# Editing a minibinder against an archaeal core-binding domain

The target was a core-binding (CB) domain-containing protein from Nitrososphaerota, possibly just one domain of it.

Target sequence: MTSFLSKKKDNQSYEEKLATVPERTRQSKLYAIKVFEDFVCEKYNNRTVADIVEELQAIKKTQEQEAYDEALYGMLQDWINWNENRGLGNYTIRILFSNLRKYLFHIGIKTYEQDIKEILRFGKKTREERYPLSQDIYRQIVNGFAQSDNRHCF

Starting binder, 87 residues: MLTREQARDTIERIAAGDSREALRDLIEYAGDDRLHADVARSRDGEIYVFLALEDAEDEDDTDSVGVGSVESAADDLLEVVQRLQRR

In silico complex, binder last:
Amino acid sequence: MTSFLSKKKDNQSYEEKLATVPERTRQSKLYAIKVFEDFVCEKYNNRTVADIVEELQAIKKTQEQEAYDEALYGMLQDWINWNENRGLGNYTIRILFSNLRKYLFHIGIKTYEQDIKEILRFGKKTREERYPLSQDIYRQIVNGFAQSDNRHCF
Amino acid sequence: MLTREQARDTIERIAAGDSREALRDLIEYAGDDRLHADVARSRDGEIYVFLALEDAEDEDDTDSVGVGSVESAADDLLEVVQRLQRR
């Protein structure tokens, strides 16, 4: 979005952009920002999203497009891996990623479907992600709280 | 079919940290093999329930519910499950 009145590409202006969507949708999109902020803080030693933008812009100005793409998609792959390691399923990660992409676009970081398809690797969608812990043998093998299986996969 | 009481039970159990069985029961209550459910928590403790249809192709095949108040989240969860099942 370009507007001669909109000179800010920050979280506040994104929240204002979302003012016209249904409240549940708005909150879901804002939550994806929170997840990304958590990731950046944890992965990059208490850095902020603004630090990520600044770093990517510096690379873009001083290095080749390939170096920029490697930095951007490398960070996004780390984000995918981070979410997998904390126990989120593939469907959830893809939902969060779709919302993250829209936020990134707003703050000036564009992503492209062909690059995503060729570079990024998501976990596979499996029956086990929806497998309920009904009567069966699925034991608590790793983390016990989040999710592992359920009858909704029945 | 998911009832409002079952949705409330699901939310209460998720808020209490018993997400794994709550999600399993949610899908059993809904009775729809296409439905996937998951829970995420942020560092400040905010909880979201994520739902998706198997082989989701666009945003309309997915949704999420923030766990703020139990009653509001239960209403949202019921609405989301019903919407996804109608697709």

The site was mostly helical. Target residues Y31, L88, Y91, I95 and L96 offered nonpolar surface, while R24, K34 and K102 supplied positive charge. The binder met them with three strands, their loops and a helix.

All structures and binding changes here were computed by a model that assessed predicted interfaces; none was measured. Each variant was compared with the template, the best design up to that point.

## 1. R41→Q

In the binder's first strand, R41 made a backbone hydrogen bond to target R86. With glutamine there, predicted affinity rose, and this variant became the template. The bond survived as the binder shifted. Removing a positive charge near a target arginine may have helped, though the contacts did not establish why.

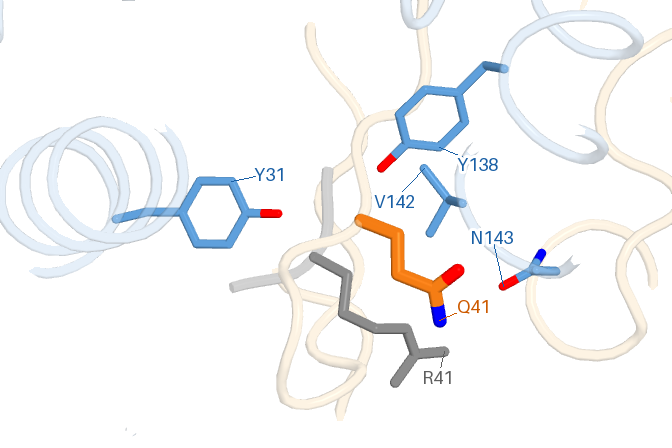
R41→Q near target Y31 and Y138, with the old side chain gray, the new one orange and target residues blue. Throughout, dashed lines are the polar contacts of just the one model drawn; the discussion ignores those that don't recur across predictions.

## 2. D38→E

This edit lengthened the binder's D38, a first-strand residue that touched target L88 and hydrogen-bonded to T92 and the backbone of G89. Predicted affinity fell sharply. The binder could not be placed reliably, suggesting that those bonds depended on aspartate's short reach as well as its charge.

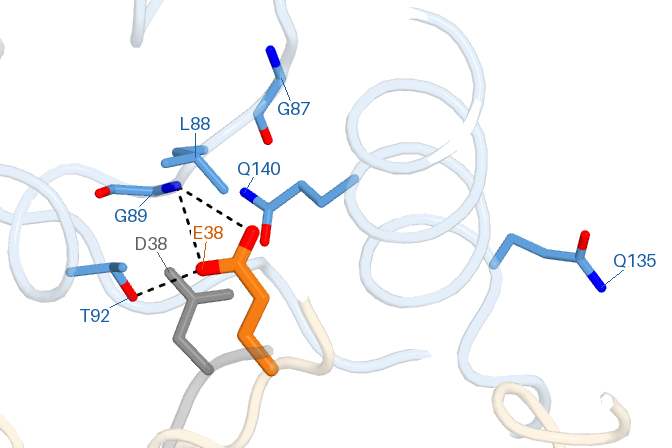
D38→E with target L88, G89 and T92.

## 3. E59→Y

Tyrosine replaced the binder's E59, a loop residue salt-bridged to target K29 and K102. The variant came out far behind in the prediction. No dependable arrangement emerged, leaving open whether the lost charge or the bulky ring was responsible.

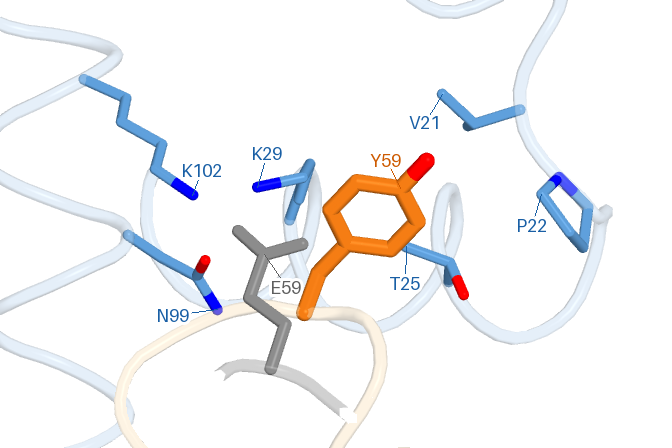
E59→Y with target T25, K29 and K102.

## 4. D44→Y

In another binder loop, D44 lay against target K34 and paired with its charge. The tyrosine variant was expected to be a much weaker binder. Its placement was uncertain; losing the salt bridge, crowding the loop or both could have been the cause.

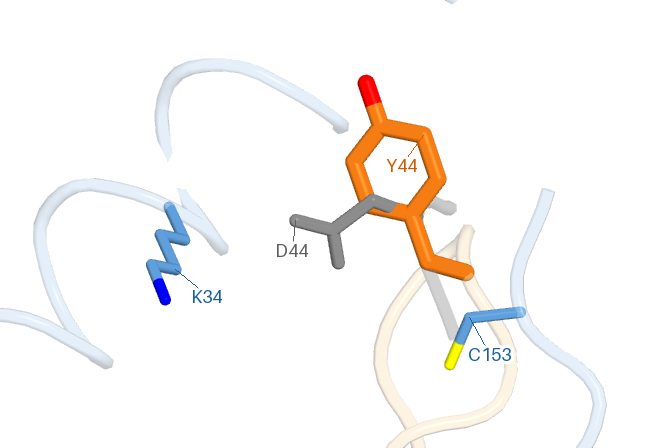
D44→Y with target K34 and C153.

## 5. Y48→M

Y48, in the binder's second strand, rested against target Q27 and Y31. With methionine, predicted affinity was far higher, and the edit joined R41→Q in the template.

M48 kept the same partners. Elsewhere, binder A40 gained contact with target Y31, binder Q41 formed a backbone hydrogen bond to it, and binder R83 no longer sat near the like-charged target R24. The slimmer, flexible side chain probably let the strands settle around Y31.

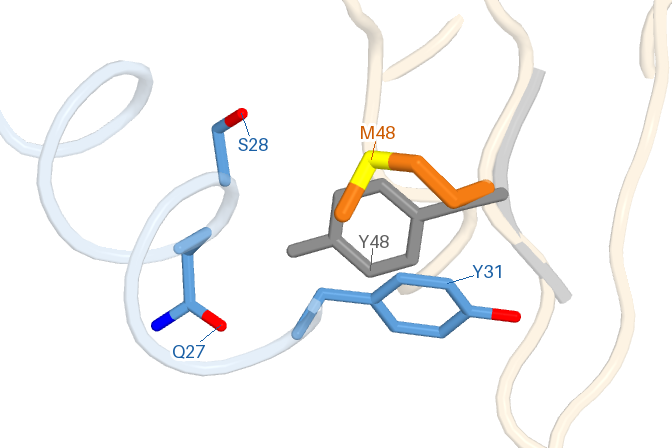
Y48→M with target Q27, S28 and Y31.

## 6. S64→Q

The binder's third-strand S64 hydrogen-bonded to target S28. Glutamine left predicted affinity about the same, so the template stayed. Q64 touched S28 and I95 without that bond, while binder V80 lost contact with target R24. The gains and losses may have cancelled.

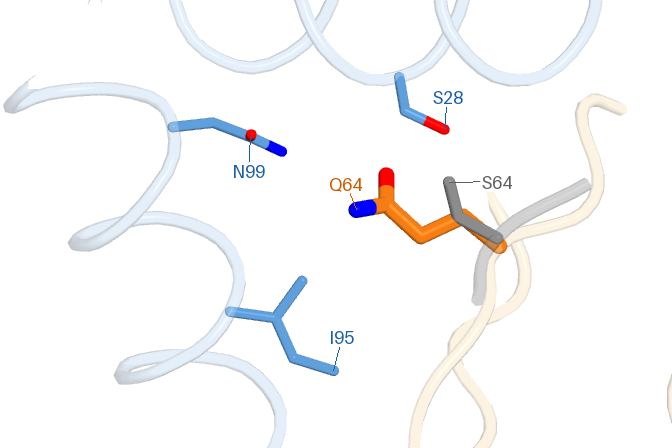
S64→Q with target S28 and I95.

## 7. S42→Y

S42, in the binder's first strand, touched target Y31 and K34 and made a backbone hydrogen bond to Y31. Tyrosine put the variant far behind in the prediction.

Y42 hydrogen-bonded to target D38, and new contacts appeared elsewhere. But the binder shifted: its D38 and A40 left target L88, and A40 lost its backbone bond to Y31. The large ring seemingly pushed the strand away from more valuable contacts.

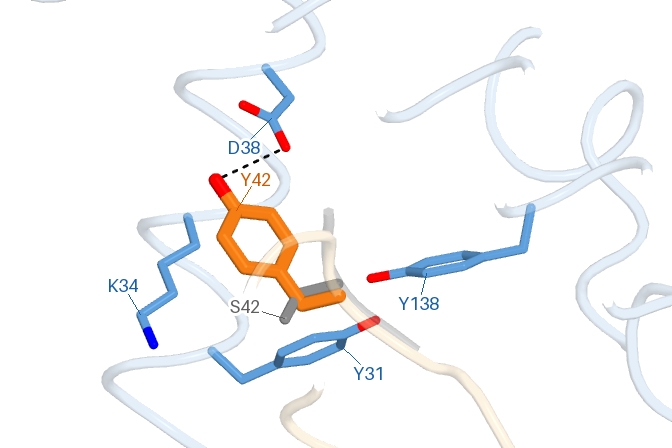
S42→Y with target Y31, K34 and D38, the old binder laid onto the new pose.

## 8. S42→V

Valine was next to replace the binder's S42 beside target Y31 and K34. Predicted affinity barely moved, and serine stayed. In a shifted complex, V42 also reached target V35 but lacked the backbone bond to Y31, and binder D44 sat less snugly against K34. The position apparently had room for a small branched side chain.

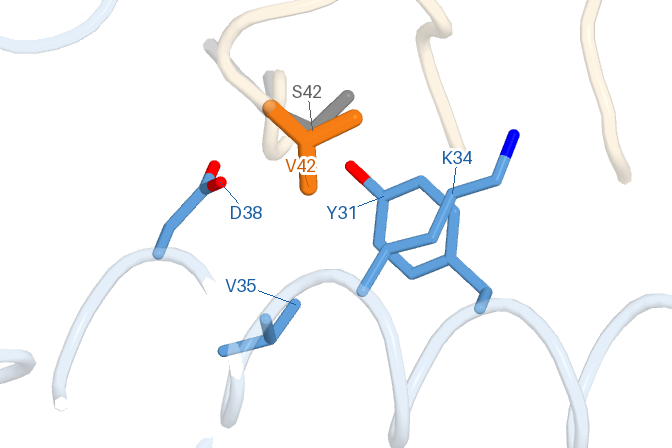
S42→V with target Y31, K34 and V35.

## 9. S19→D

S19, in the binder's second helix, had no consistent target partner. The aspartate variant came out level in the prediction and was not kept. D19 found no partner either, which likely explains why its charge mattered little.

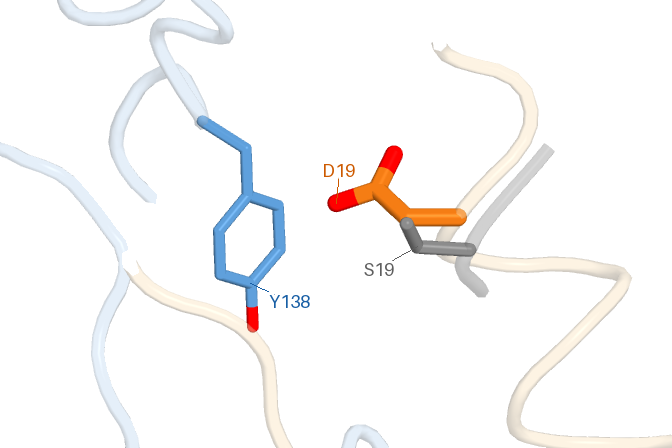
S19→D with target Y138.

## 10. E59→K

This edit reversed the charge of binder E59, which in the current template paired with target K102. Predicted affinity was essentially unchanged, and glutamate stayed. K59 made no lasting contact, the binder shifted, and its R43 left target R151. The salt bridge thus looked dispensable, pointing to the ring as the likelier problem in E59→Y.

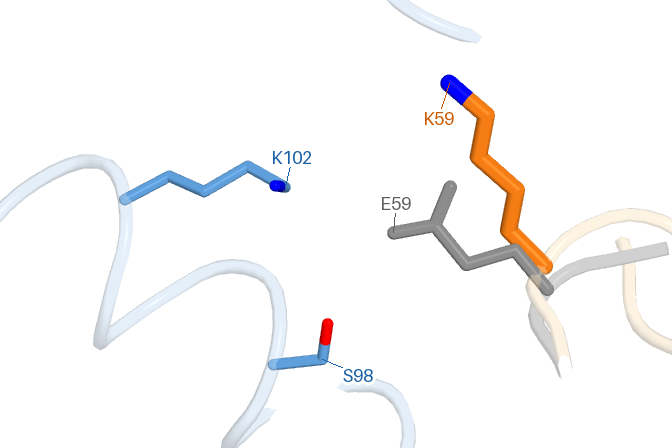
E59→K with target S98 and K102.

## 11. H36→V

The binder's first-strand H36 lay against target Y91 and R127. With valine, predicted affinity was lower. The binder moved, and V36 kept Y91 but traded R127 for R130. Histidine's flat, polar ring may have suited this aromatic and charged patch better.

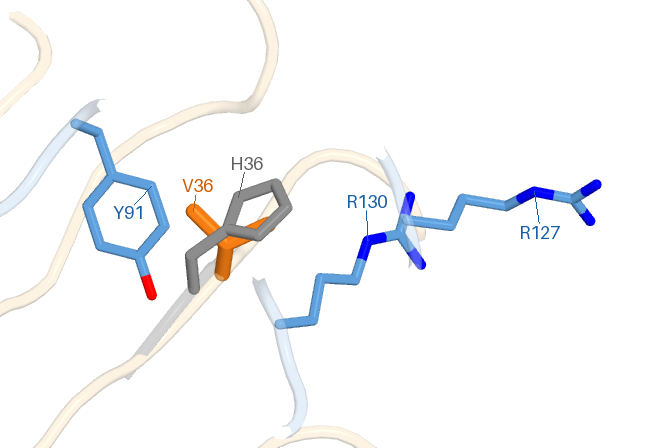
H36→V with target Y91, R127 and R130.

## 12. I47→V

This edit trimmed binder I47, a second-strand residue with no regular target contact. Predicted affinity held steady, and so did the template. V47 did not engage the target either, a likely reason, although the binder shifted and its R43 lost target R151.

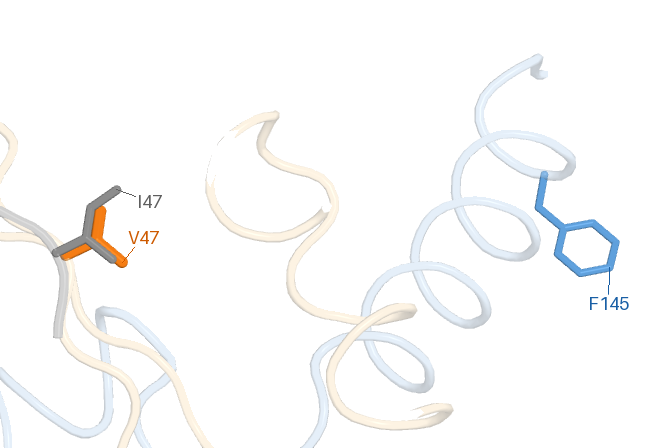
I47→V with target F145.

## 13. F50→Y

F50, in the binder's second strand, nestled among target Y31, T92, I95 and L96. Adding a hydroxyl made little difference to predicted affinity, and the edit was dropped. Y50 kept the same neighbors, suggesting that the ring was what counted. Binder H36 gained target T126, while binder R43 lost R151.

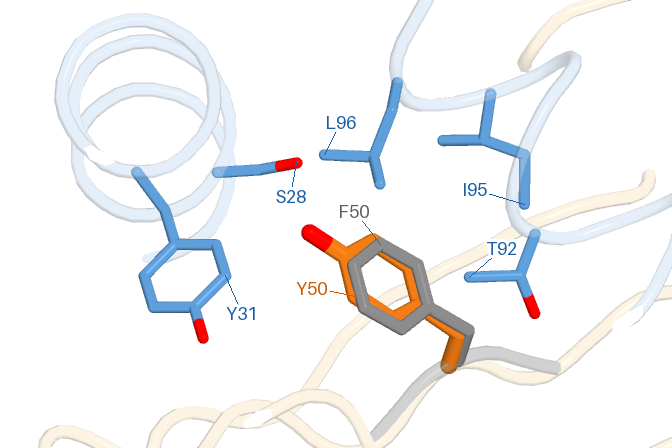
F50→Y with target Y31, T92, I95 and L96.

## 14. A40→L

The binder's first-strand A40 touched target Y31 and L88, with a backbone hydrogen bond to Y31. The leucine variant was expected to bind about equally well and was set aside. L40 additionally reached target R86 and Y138, but the binder shifted. Its Q41 lost backbone bonds and its D38 left L88, perhaps offsetting the gain.

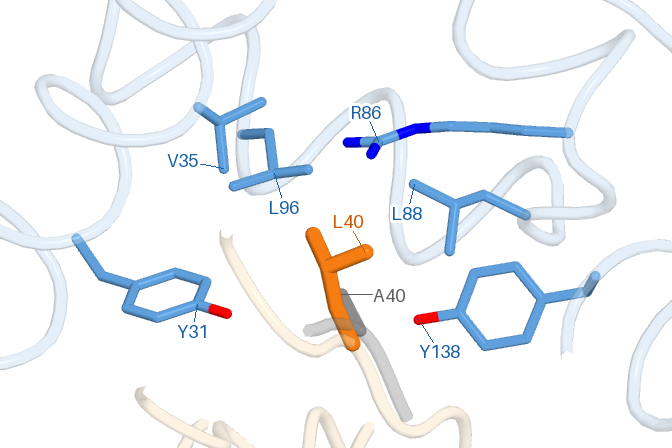
A40→L with target Y31, R86, L88 and Y138.

## 15. S19→F

Phenylalanine replaced binder S19, which still lacked a target partner. Predicted affinity was similar, so serine remained. F19 reached target Q135 and R139, and other binder residues picked up target R130 and Y131. The contacts did not explain why this brought no benefit.

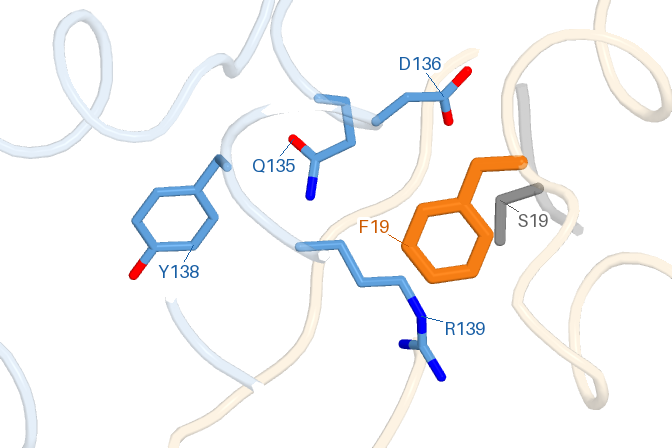
S19→F with target Q135 and R139.

## 16. G17→A

This edit added a methyl group to G17, a binder loop residue without persistent target contact. The variant roughly tied in the prediction and was not adopted. A17 stayed out of the interface, and a new backbone hydrogen bond from binder A56 to target K125 apparently added little.

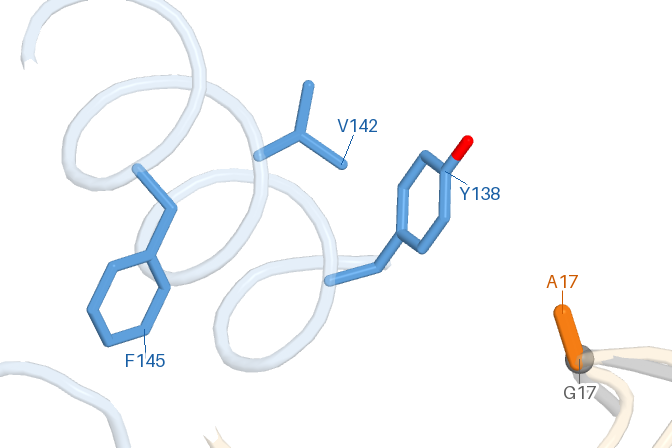
G17→A with target Y138, V142 and F145.

## What this target wants

The best design carried R41→Q and Y48→M. It had a confidently modelled interface and was expected to be a far stronger binder than the start.

Final sequence: MLTREQARDTIERIAAGDSREALRDLIEYAGDDRLHADVAQSRDGEIMVFLALEDAEDEDDTDSVGVGSVESAADDLLEVVQRLQRR

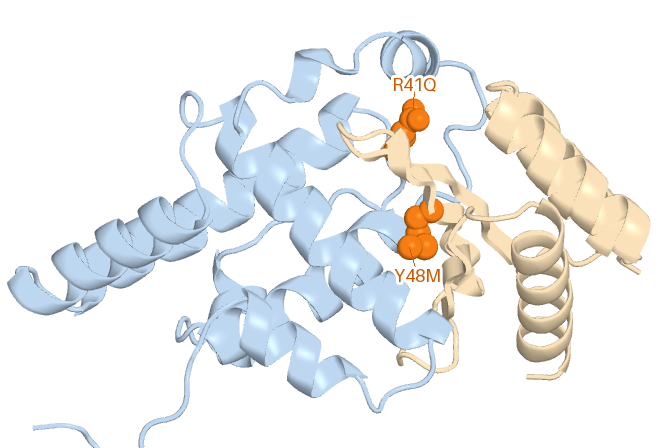
The final complex, with the target pale blue, the binder pale orange and the side chains from R41→Q and Y48→M as orange spheres.

The predictions favored binder strands seated closely around target Y31. That meant flexible methionine over tyrosine at binder position 48, glutamine over arginine at 41, and a small residue at 42. Either phenylalanine or tyrosine at 50 covered the nonpolar patch.

Around that center, they favored aspartate at binder 38 for target G89 and T92, aspartate at 44 facing target K34, and histidine at 36 beside target Y91. Binder D63, D76 and E79 paired with target R24, though no edit tested them.

The predictions argued against lengthening binder D38, putting valine at 36, or placing tyrosine at 42, 44 or 59. Extra contacts alone did not reliably raise predicted affinity; preserving the fit around target Y31 and L88 appeared to matter more.